# Minibinder design against Oenococcus NusB

The target was NusB from Oenococcus, a bacterial transcription antitermination protein. The site was a largely helical surface mixing aromatic and aliphatic side chains with polar ones, bordered by loops.

Target sequence: MNLSRQQIRELSFQAIFALEVNSEQDRTLLKSTLFQQNTRDDYFDELVDGVVAVHKELEAQYEPFLKDDWSYDRISKTANVALQIGLFELTQRIDIPNKVSLDQATELAKNFGDDSDGKFVNGVLAHFVS

Starting 68-residue minibinder: MKLDFTEEEKEIIIKIYKEYQKRGGKTLTEEQAKKLRKIMSKFFPKSQLTNPKKLIRIFGIVAALVIR

The predicted pose of the binder on its target:
């Protein structure tokens, strides 16, 4: 079955979240189990492997836009993964309109976290969309 | 963050995930939702698990975390 672009982002969010919690997880088994019998889409692999490989560099880029009163312990894991996906798309996928990447990352944060996570992600990523 | 599910609970979670994906990855049956809420209530507040959309999102993360 064909997954929508946003369904691919949701599966990628789940995989990235799990791999950042446990980097020794069997990535091949993780990907195949999450995808099941759906039609493979190269974007899933690009997003998961790409974000995991460069997440430190992504974090370094948006760190200056985090408020002083936010520490690593205060930013939620869901917000952090959503920021990484959003910024990865903004910097690596010029074929995706910036508004789409911003809105979809905001939606990931809201769906997997809460409304405050979504507002936070939207505010941070807005610095990269002009 | 480590979630200490028993091996039986992990098997149930993964089985439900596979069935959920076969159905298009959008909805849980009432029976699936009930089983998941019972298993996951060990680690998540009932208020988060009662909302069907939130249940599915938490379930997706939990399923990814328990895959070997």
């Amino acid at each position: 079955m064909n997954l929508s672009r946003q369904q691919i982002r949701e599966l990628s969010f789940q995989a990235i979240f799990a791999l950042e919690v446990n980097s020794e997880q069997d990535r091949t088994l993780l990907k195949s189990t999450l995808f099941q019998q759906n039609t493979r889409d190269d974007y899933f692999d690009e997003l998961v492997d790409g974000v995991v490989a460069v997440h430190k560099e992504l974090e370094a880029q948006y760190e200056p836009f985090l408020k002083d009163d936010w520490s690593y312990d205060r930013i939620s894991k869901t917000a952090n993964v959503a920021l990484q996906i959003g910024l990865f798309e903004l910097t690596q996928r010029i074929d995706i309109p910036n508004k789409v990447s911003l809105d979809q990352a905001t939606e990931l944060a809201k769906n997997f976290g809460d409304d405050s996570d979504g507002k936070f992600v939207n505010g941070v990523l807005a610095h990269f969309v002009s | 963050m480590k979630l200490d599910f028993t091996e039986e609970e992990k098997e149930i979670i993964i089985k439900i995930y596979k069935e959920y994906q076969k159905r298009g990855g959008k909805t849980l049956t009432e029976e699936q939702a009930k089983k998941l809420r019972k298993i996951m209530s060990k680690f998540f507040p009932k208020s988060q698990l009662t909302n069907p959309k939130k249940l599915i999102r938490i379930f997706g993360i939990v399923a990814a975390l328990v895959i070997r």

All structures and binding effects here were predicted by computation, and none is an experimental finding. Each candidate was made from, and compared with, the best design up to that point, called the working design. Substitutions always refer to the binder.

## Helix 4 and the flanking contacts of helix 1

The first candidate was L65→W, in binder helix 4, where leucine lay against target F17, A18 and V21. With it applied, binding was predicted to weaken greatly, and no reliable complex emerged. The indole ring was probably too bulky for this small nonpolar patch.

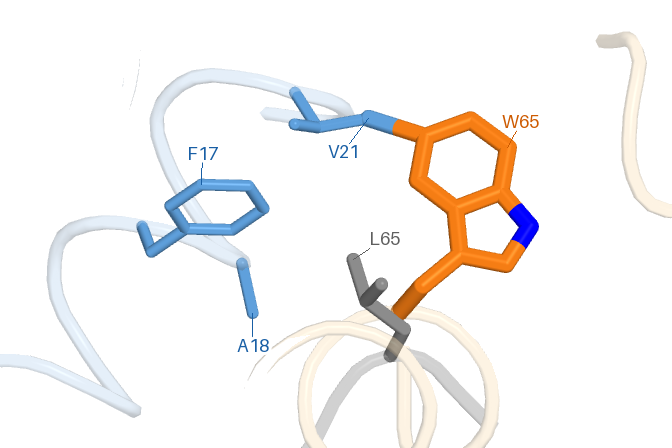
L65→W beside target F17, A18 and V21, with the old side chain gray, the new one orange and target residues blue. In every panel, a dashed line is a polar contact in that particular model; the text counts only contacts that most of the models share.

In Y17→H/K22→M/R57→K/A64→Y, binder Y17 had rested on target L34 and hydrogen-bonded to its backbone, while K22 only grazed the target. R57 had paired with target E10 and touched N111 and F112, and A64 had met target Q14, L34 and Q25. Carrying all four, the binder was severely impaired in predicted binding. Its placement was uncertain, and no single substitution could be blamed.

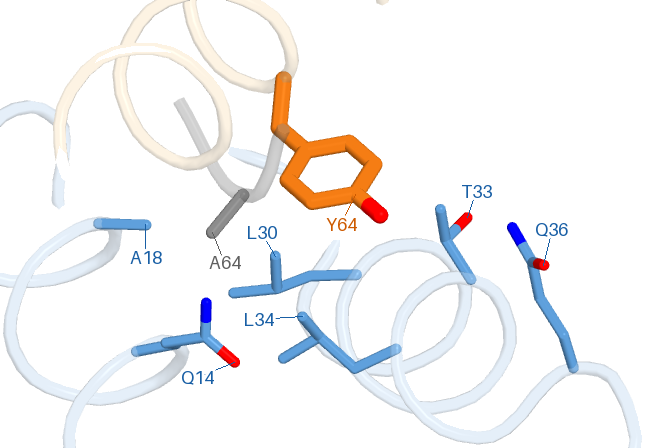
A64→Y with target Q14, A18, L30, T33, L34 and Q36.

K54→N replaced a helix 4 lysine that hydrogen-bonded to the backbone of target N111 and G113. With it introduced, modelled affinity fell sharply, leaving no dependable binding mode. Asparagine can also donate hydrogen bonds, but it probably lacked the reach and positive charge that suited these backbone carbonyls.

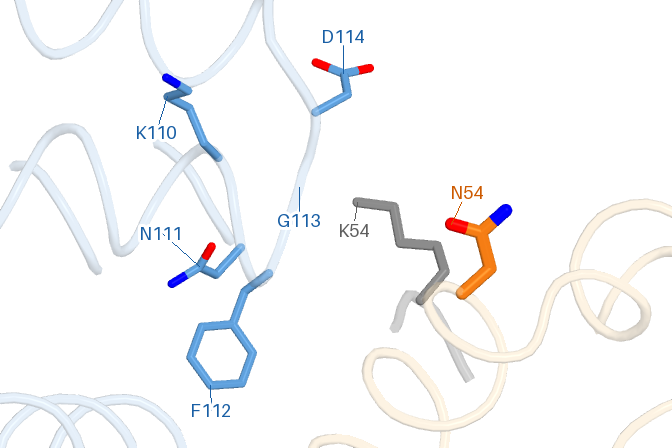
K54→N with target residues K110 through D114.

L65→G removed the side chain that covered target F17, A18 and V21. Modelling suggested much poorer binding, without a settled position on the target. Glycine would leave the patch uncovered and tends to loosen a helix, so the position appeared sensitive to too little bulk as well as too much.

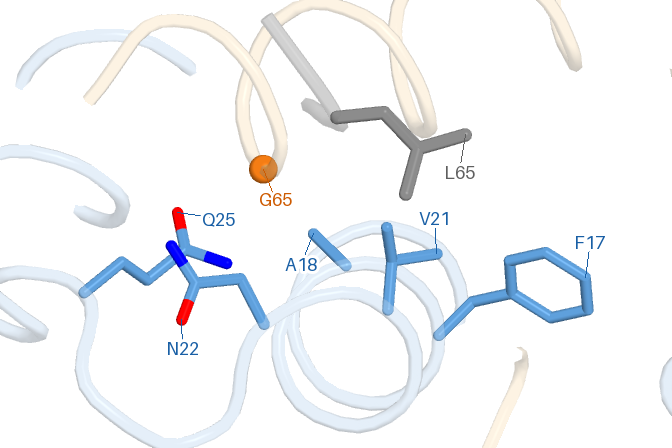
L65→G with target F17, A18, V21, N22 and Q25.

Q21→L changed a helix 1 glutamine that leaned on target Q36 and hydrogen-bonded to N38. When it was applied, computed binding weakened. Leucine still touched Q36 but could not make the hydrogen bond, and binder Y17 lost its own bond to the target L34 backbone. Those polar links may have steadied this edge in the starting arrangement.

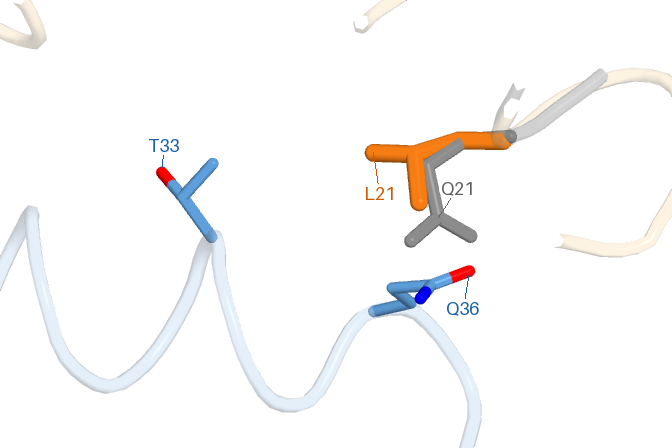
Q21→L near target T33 and Q36, with the old binder overlaid on the new pose.

L65→E put a carboxylate in place of the leucine facing target F17, A18 and V21. The resulting binder was predicted to be far weaker and could not be placed with confidence. Burying a charge is costly, and these three residues offered no partner to compensate.

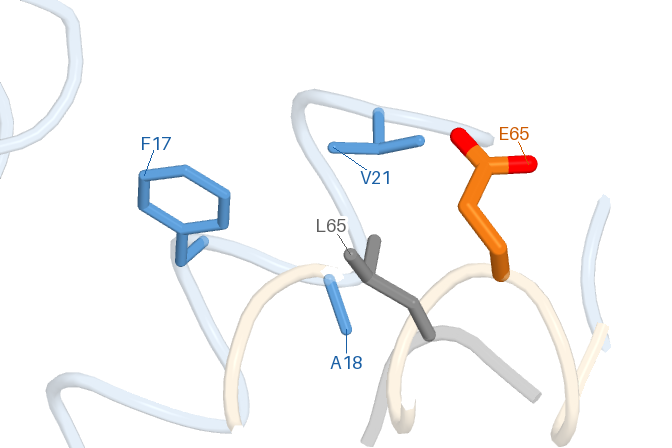
L65→E facing target F17, A18 and V21.

G25→K/K54→P/R57→K/R68→L altered two binder loop residues that scarcely reached the target, along with K54 and R57, which bonded to the target backbone and to E10, respectively. With the set introduced, predicted affinity dropped steeply, and no credible complex formed. Proline lacks lysine's amine and can disrupt a helix, making it a plausible culprit, though the effects were not separated.

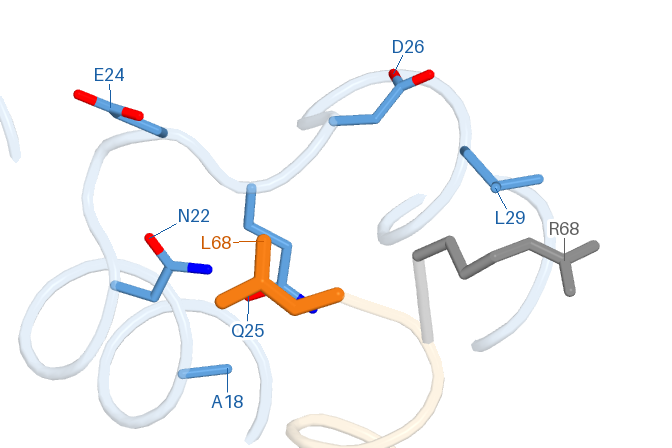
R68→L near target Q25, D26 and L29, with the variant overlaid on the earlier design's pose.

## The hydrophobic centre of helix 4 and the target's T33 edge

K22→A/I61→A/I67→L/R68→N involved two marginal contacts, K22 and R68, and two substantial ones. Binder I61 had sat against target F13, F17 and F112, and I67 against L29, L30, T33 and L34. The calculation suggested poorer binding. The binder shifted, A61 reached only target Q14 and F17, and L67 made just glancing contact, while N68 settled against target Q25, L29 and L30. Reduced hydrophobic burial was a likely contributor.

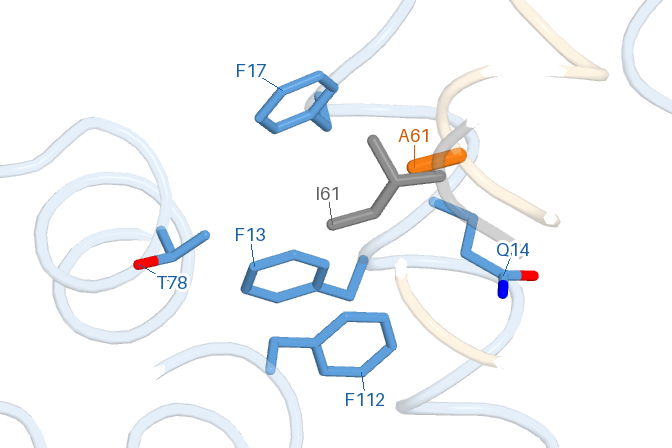
I61→A with target F13, Q14, F17, T78 and F112.

I61→Y exchanged the isoleucine among target F13, F17 and F112 for an aromatic residue. Under this substitution, binding was expected to weaken drastically, and no trustworthy arrangement was found. Although aromatic rings often pair well, this cluster probably had no room for a long, rigid ring tipped with a hydroxyl.

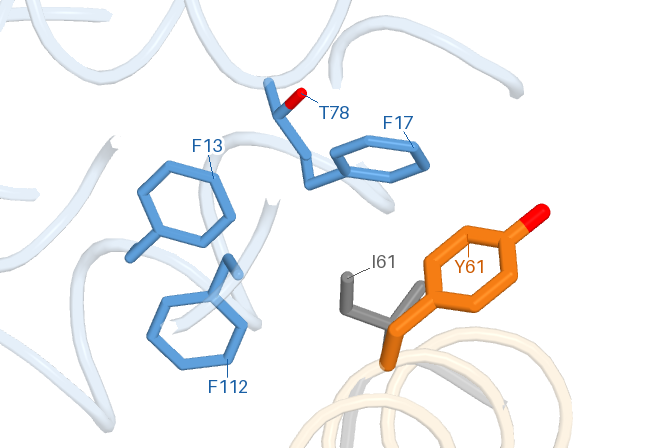
I61→Y among target F13, F17, T78 and F112, with the variant overlaid on the earlier design's pose.

A64→L enlarged a helix 4 alanine that touched target Q14 and L34 and whose backbone hydrogen-bonded to Q25. Carrying it, the binder improved in predicted binding and became the working design. Leucine reached target Q14, A18, L30, T33 and L34, apparently filling a hollow that alanine had left open. The binder also shifted: its Y17 moved from target L34 to T33, and its Q48 gained hydrogen bonds to target T78 and the F112 backbone. The bond to Q25 was lost, as was binder K18's contact with target Q36.

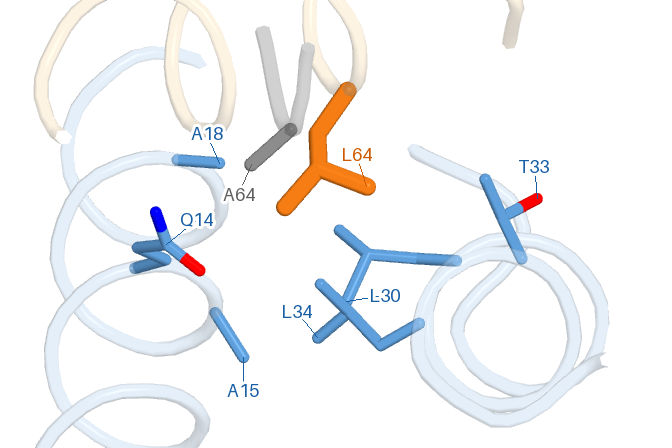
A64→L with target Q14, A15, A18, L30, T33 and L34.

L64→H replaced that leucine, nestled among target Q14, A18, L30, T33 and L34. With histidine introduced, computed affinity fell heavily, and the complex was poorly defined. A flat, polar imidazole was presumably a bad match for a hollow lined largely by methyl groups.

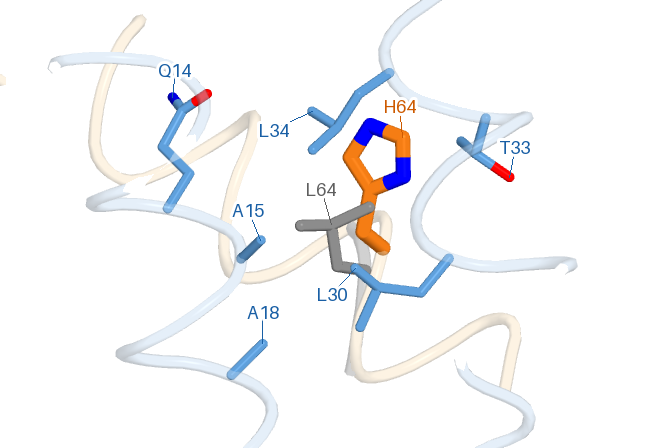
L64→H among target Q14, A15, A18, L30, T33 and L34, with the variant overlaid on the earlier design's pose.

Y17→W changed the helix 1 tyrosine, which now rested on target T33. Modelling pointed to better binding, and this candidate became the working design. Tryptophan kept the T33 contact, and binder Q21 gained a hydrogen bond to the backbone of the same residue. The broader ring may have covered this edge more fully and helped seat helix 1.

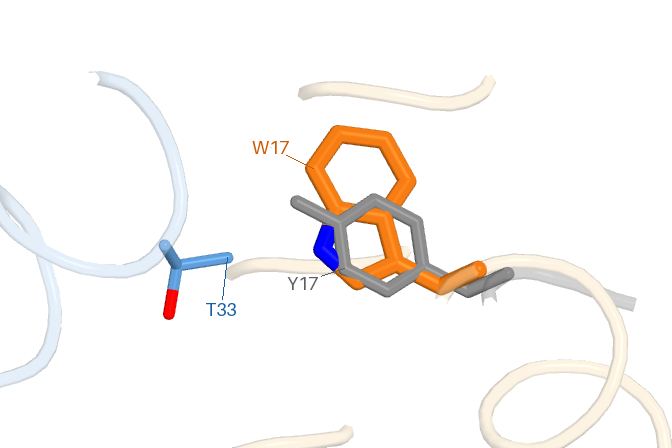
Y17→W beside target T33.

L64→Q placed an amide where leucine contacted target Q14, A18, L30, T33 and L34. When it was applied, predicted binding weakened markedly, with no convincing complex. Glutamine is close to leucine in size, so this result, like that for histidine, suggested that the hollow needed nonpolar character as well as volume.

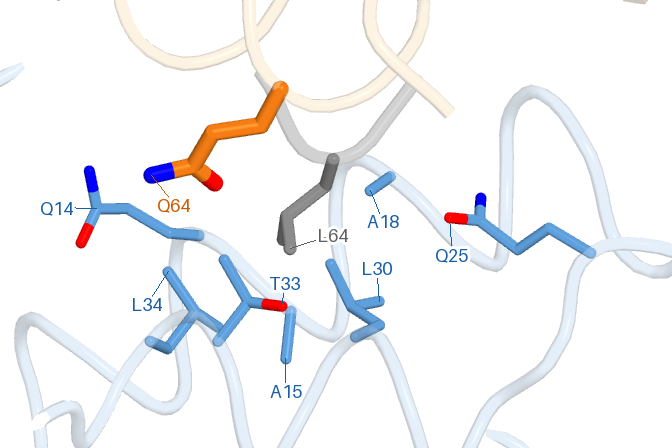
L64→Q with target Q14, A15, A18, Q25, L30, T33 and L34.

In Q21→I/K42→R/T50→E/A63→I, binder Q21 had hydrogen-bonded to target Q36 and the T33 backbone, A63 had brushed T33, and K42 and T50 had no lasting target contact. Carrying these, the binder was predicted to bind better, and all four entered the working design. I63 now pressed against target T33, I21 kept a Q36 contact without the hydrogen bonds, and R42 and E50 stayed clear of the target. Added nonpolar contact may have helped, but no substitution was isolated. Since leucine at 21 had fared worse in the starting design, hydrophobicity there could not be assumed to explain the gain.

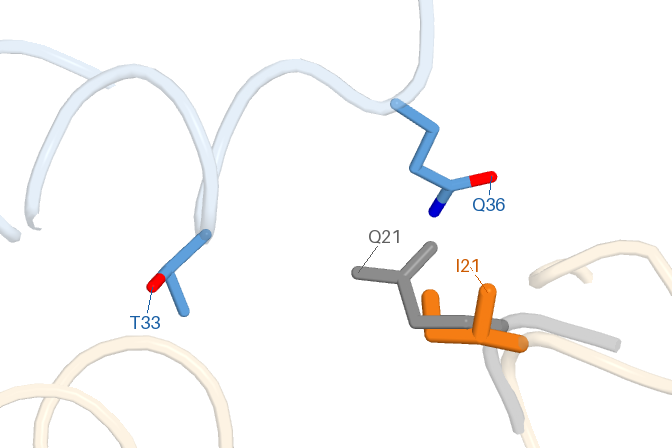
Q21→I with target T33 and Q36.

## The polar rim and the target's F17 face

G25→N/Q48→R/R57→Y/R68→L involved binder G25 and R68, which made little or no contact, Q48, which touched target G113, and R57, salt-bridged to target E10. With these introduced, modelled affinity fell a long way. Yet R48 formed salt bridges with target D114 and D117, N25 reached Q36, and L68 reached Q25. Y57 kept only a neutral hydrogen bond in place of the E10 charge pair, while binder L3 and F44 lost contact with target V21 and F17, respectively. These losses may have outweighed the new contacts.

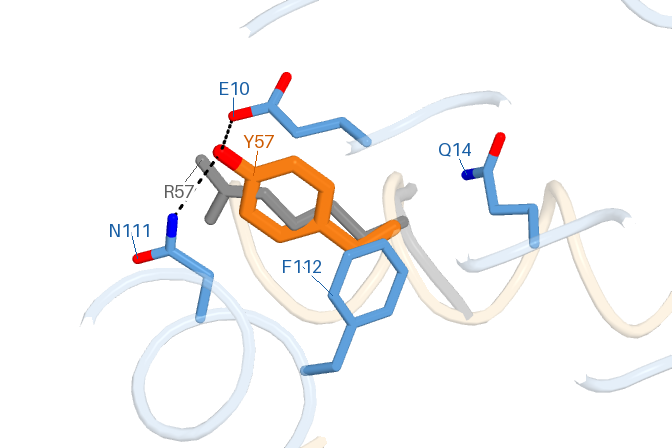
R57→Y with target E10, Q14, N111 and F112.

W17→F/Q48→K/G60→D/I67→V changed the binder residues touching target T33, G113 and L29, plus G60 of helix 4, which lay just within reach of target Q14 and L34. The prediction indicated far poorer binding and gave no secure placement. Aspartate at 60 may have forced a charge into a tight space, although the other substitutions could also have contributed.

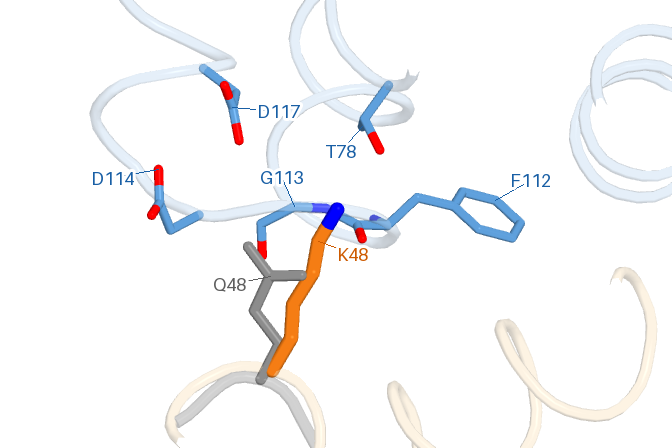
Q48→K near target T78, F112, G113, D114 and D117, with the variant overlaid on the earlier design's pose.

I61→M replaced the isoleucine contacting target F13, Q14, F17 and F112. When it was applied, binding was computed to weaken. Methionine touched the same four residues, and binder Q48 gained a hydrogen bond to the target G113 backbone, but binder M1 and F44 both lost contact with target F17. The compact, branched isoleucine probably let its neighbours close around that ring more effectively.

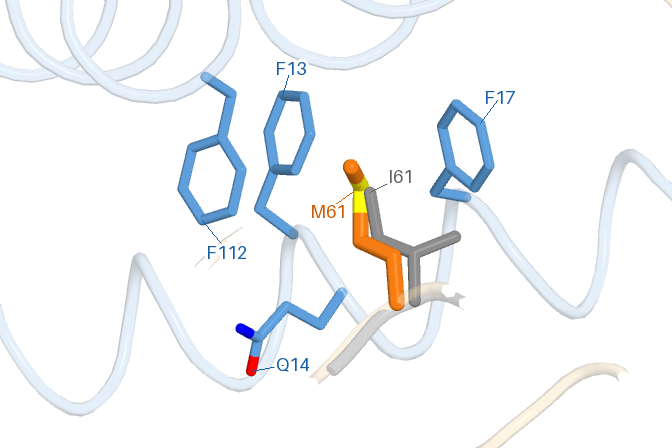
I61→M with target F13, Q14, F17 and F112.

L65→M substituted the leucine that now lay against target A18 and V21. Carrying it, the binder lost predicted affinity. Methionine kept both contacts and added target F17, but binder L3 came away from target V21 and binder F44 from target F17. The longer chain may have displaced these neighbours, though it was better tolerated than tryptophan, glycine or glutamate had been.

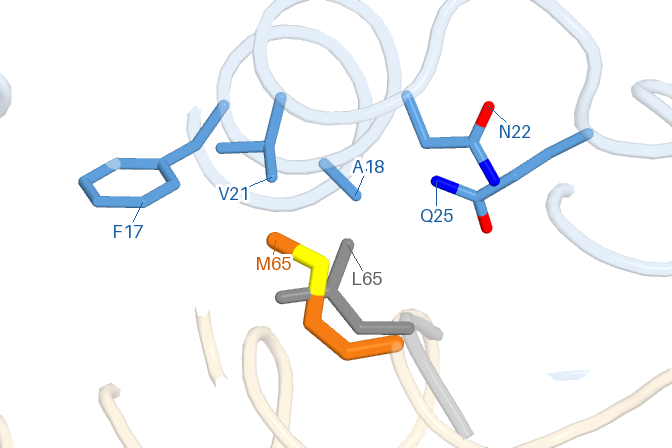
L65→M with target F17, A18, V21, N22 and Q25.

## The complete interface

The best design carried Y17→W/Q21→I/K42→R/T50→E/A63→I/A64→L. It was predicted to bind far better than the start, with a confidently modelled interface.

Final sequence: MKLDFTEEEKEIIIKIWKEYIKRGGKTLTEEQAKKLRKIMSRFFPKSQLENPKKLIRIFGIVILLVIR

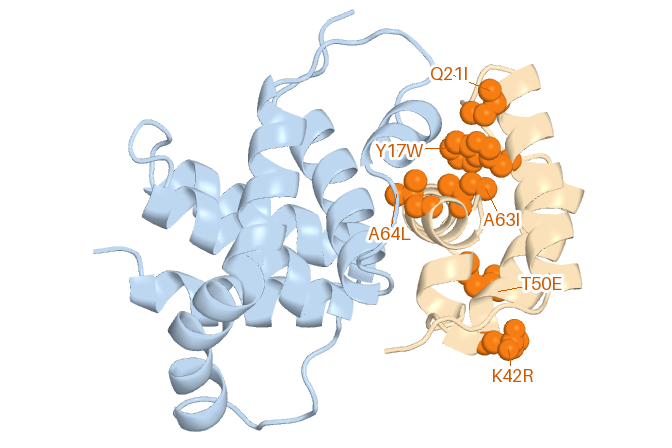
The final complex, with the target pale blue, the binder pale orange and side chains that differ from the start shown as orange spheres.

## What the NusB site wants

The predictions favored a closely fitted aliphatic face on binder helix 4: isoleucine at 61 against the target's phenylalanines, leucine at 64 in the hollow by target A18, L30 and L34, and leucine at 65 over target A18 and V21. Binder M1, L3 and F44 completed the cover of target F17 and V21. At the target's T33 edge, tryptophan was preferred to tyrosine at binder position 17, while isoleucines at 21 and 63 had support only as part of a group.

At the polar end, the predictions favored long, basic side chains, with binder K54 reaching the backbone of target K110 and G113, and binder R57 pairing with target E10. The case for R57 was less direct, since it was never changed alone.

The substitutions to avoid were large rings or methionine at 61 and 65, polar residues at 64, charge or glycine at 65, and shortening of K54. New salt bridges at the rim did not by themselves ensure better predicted binding.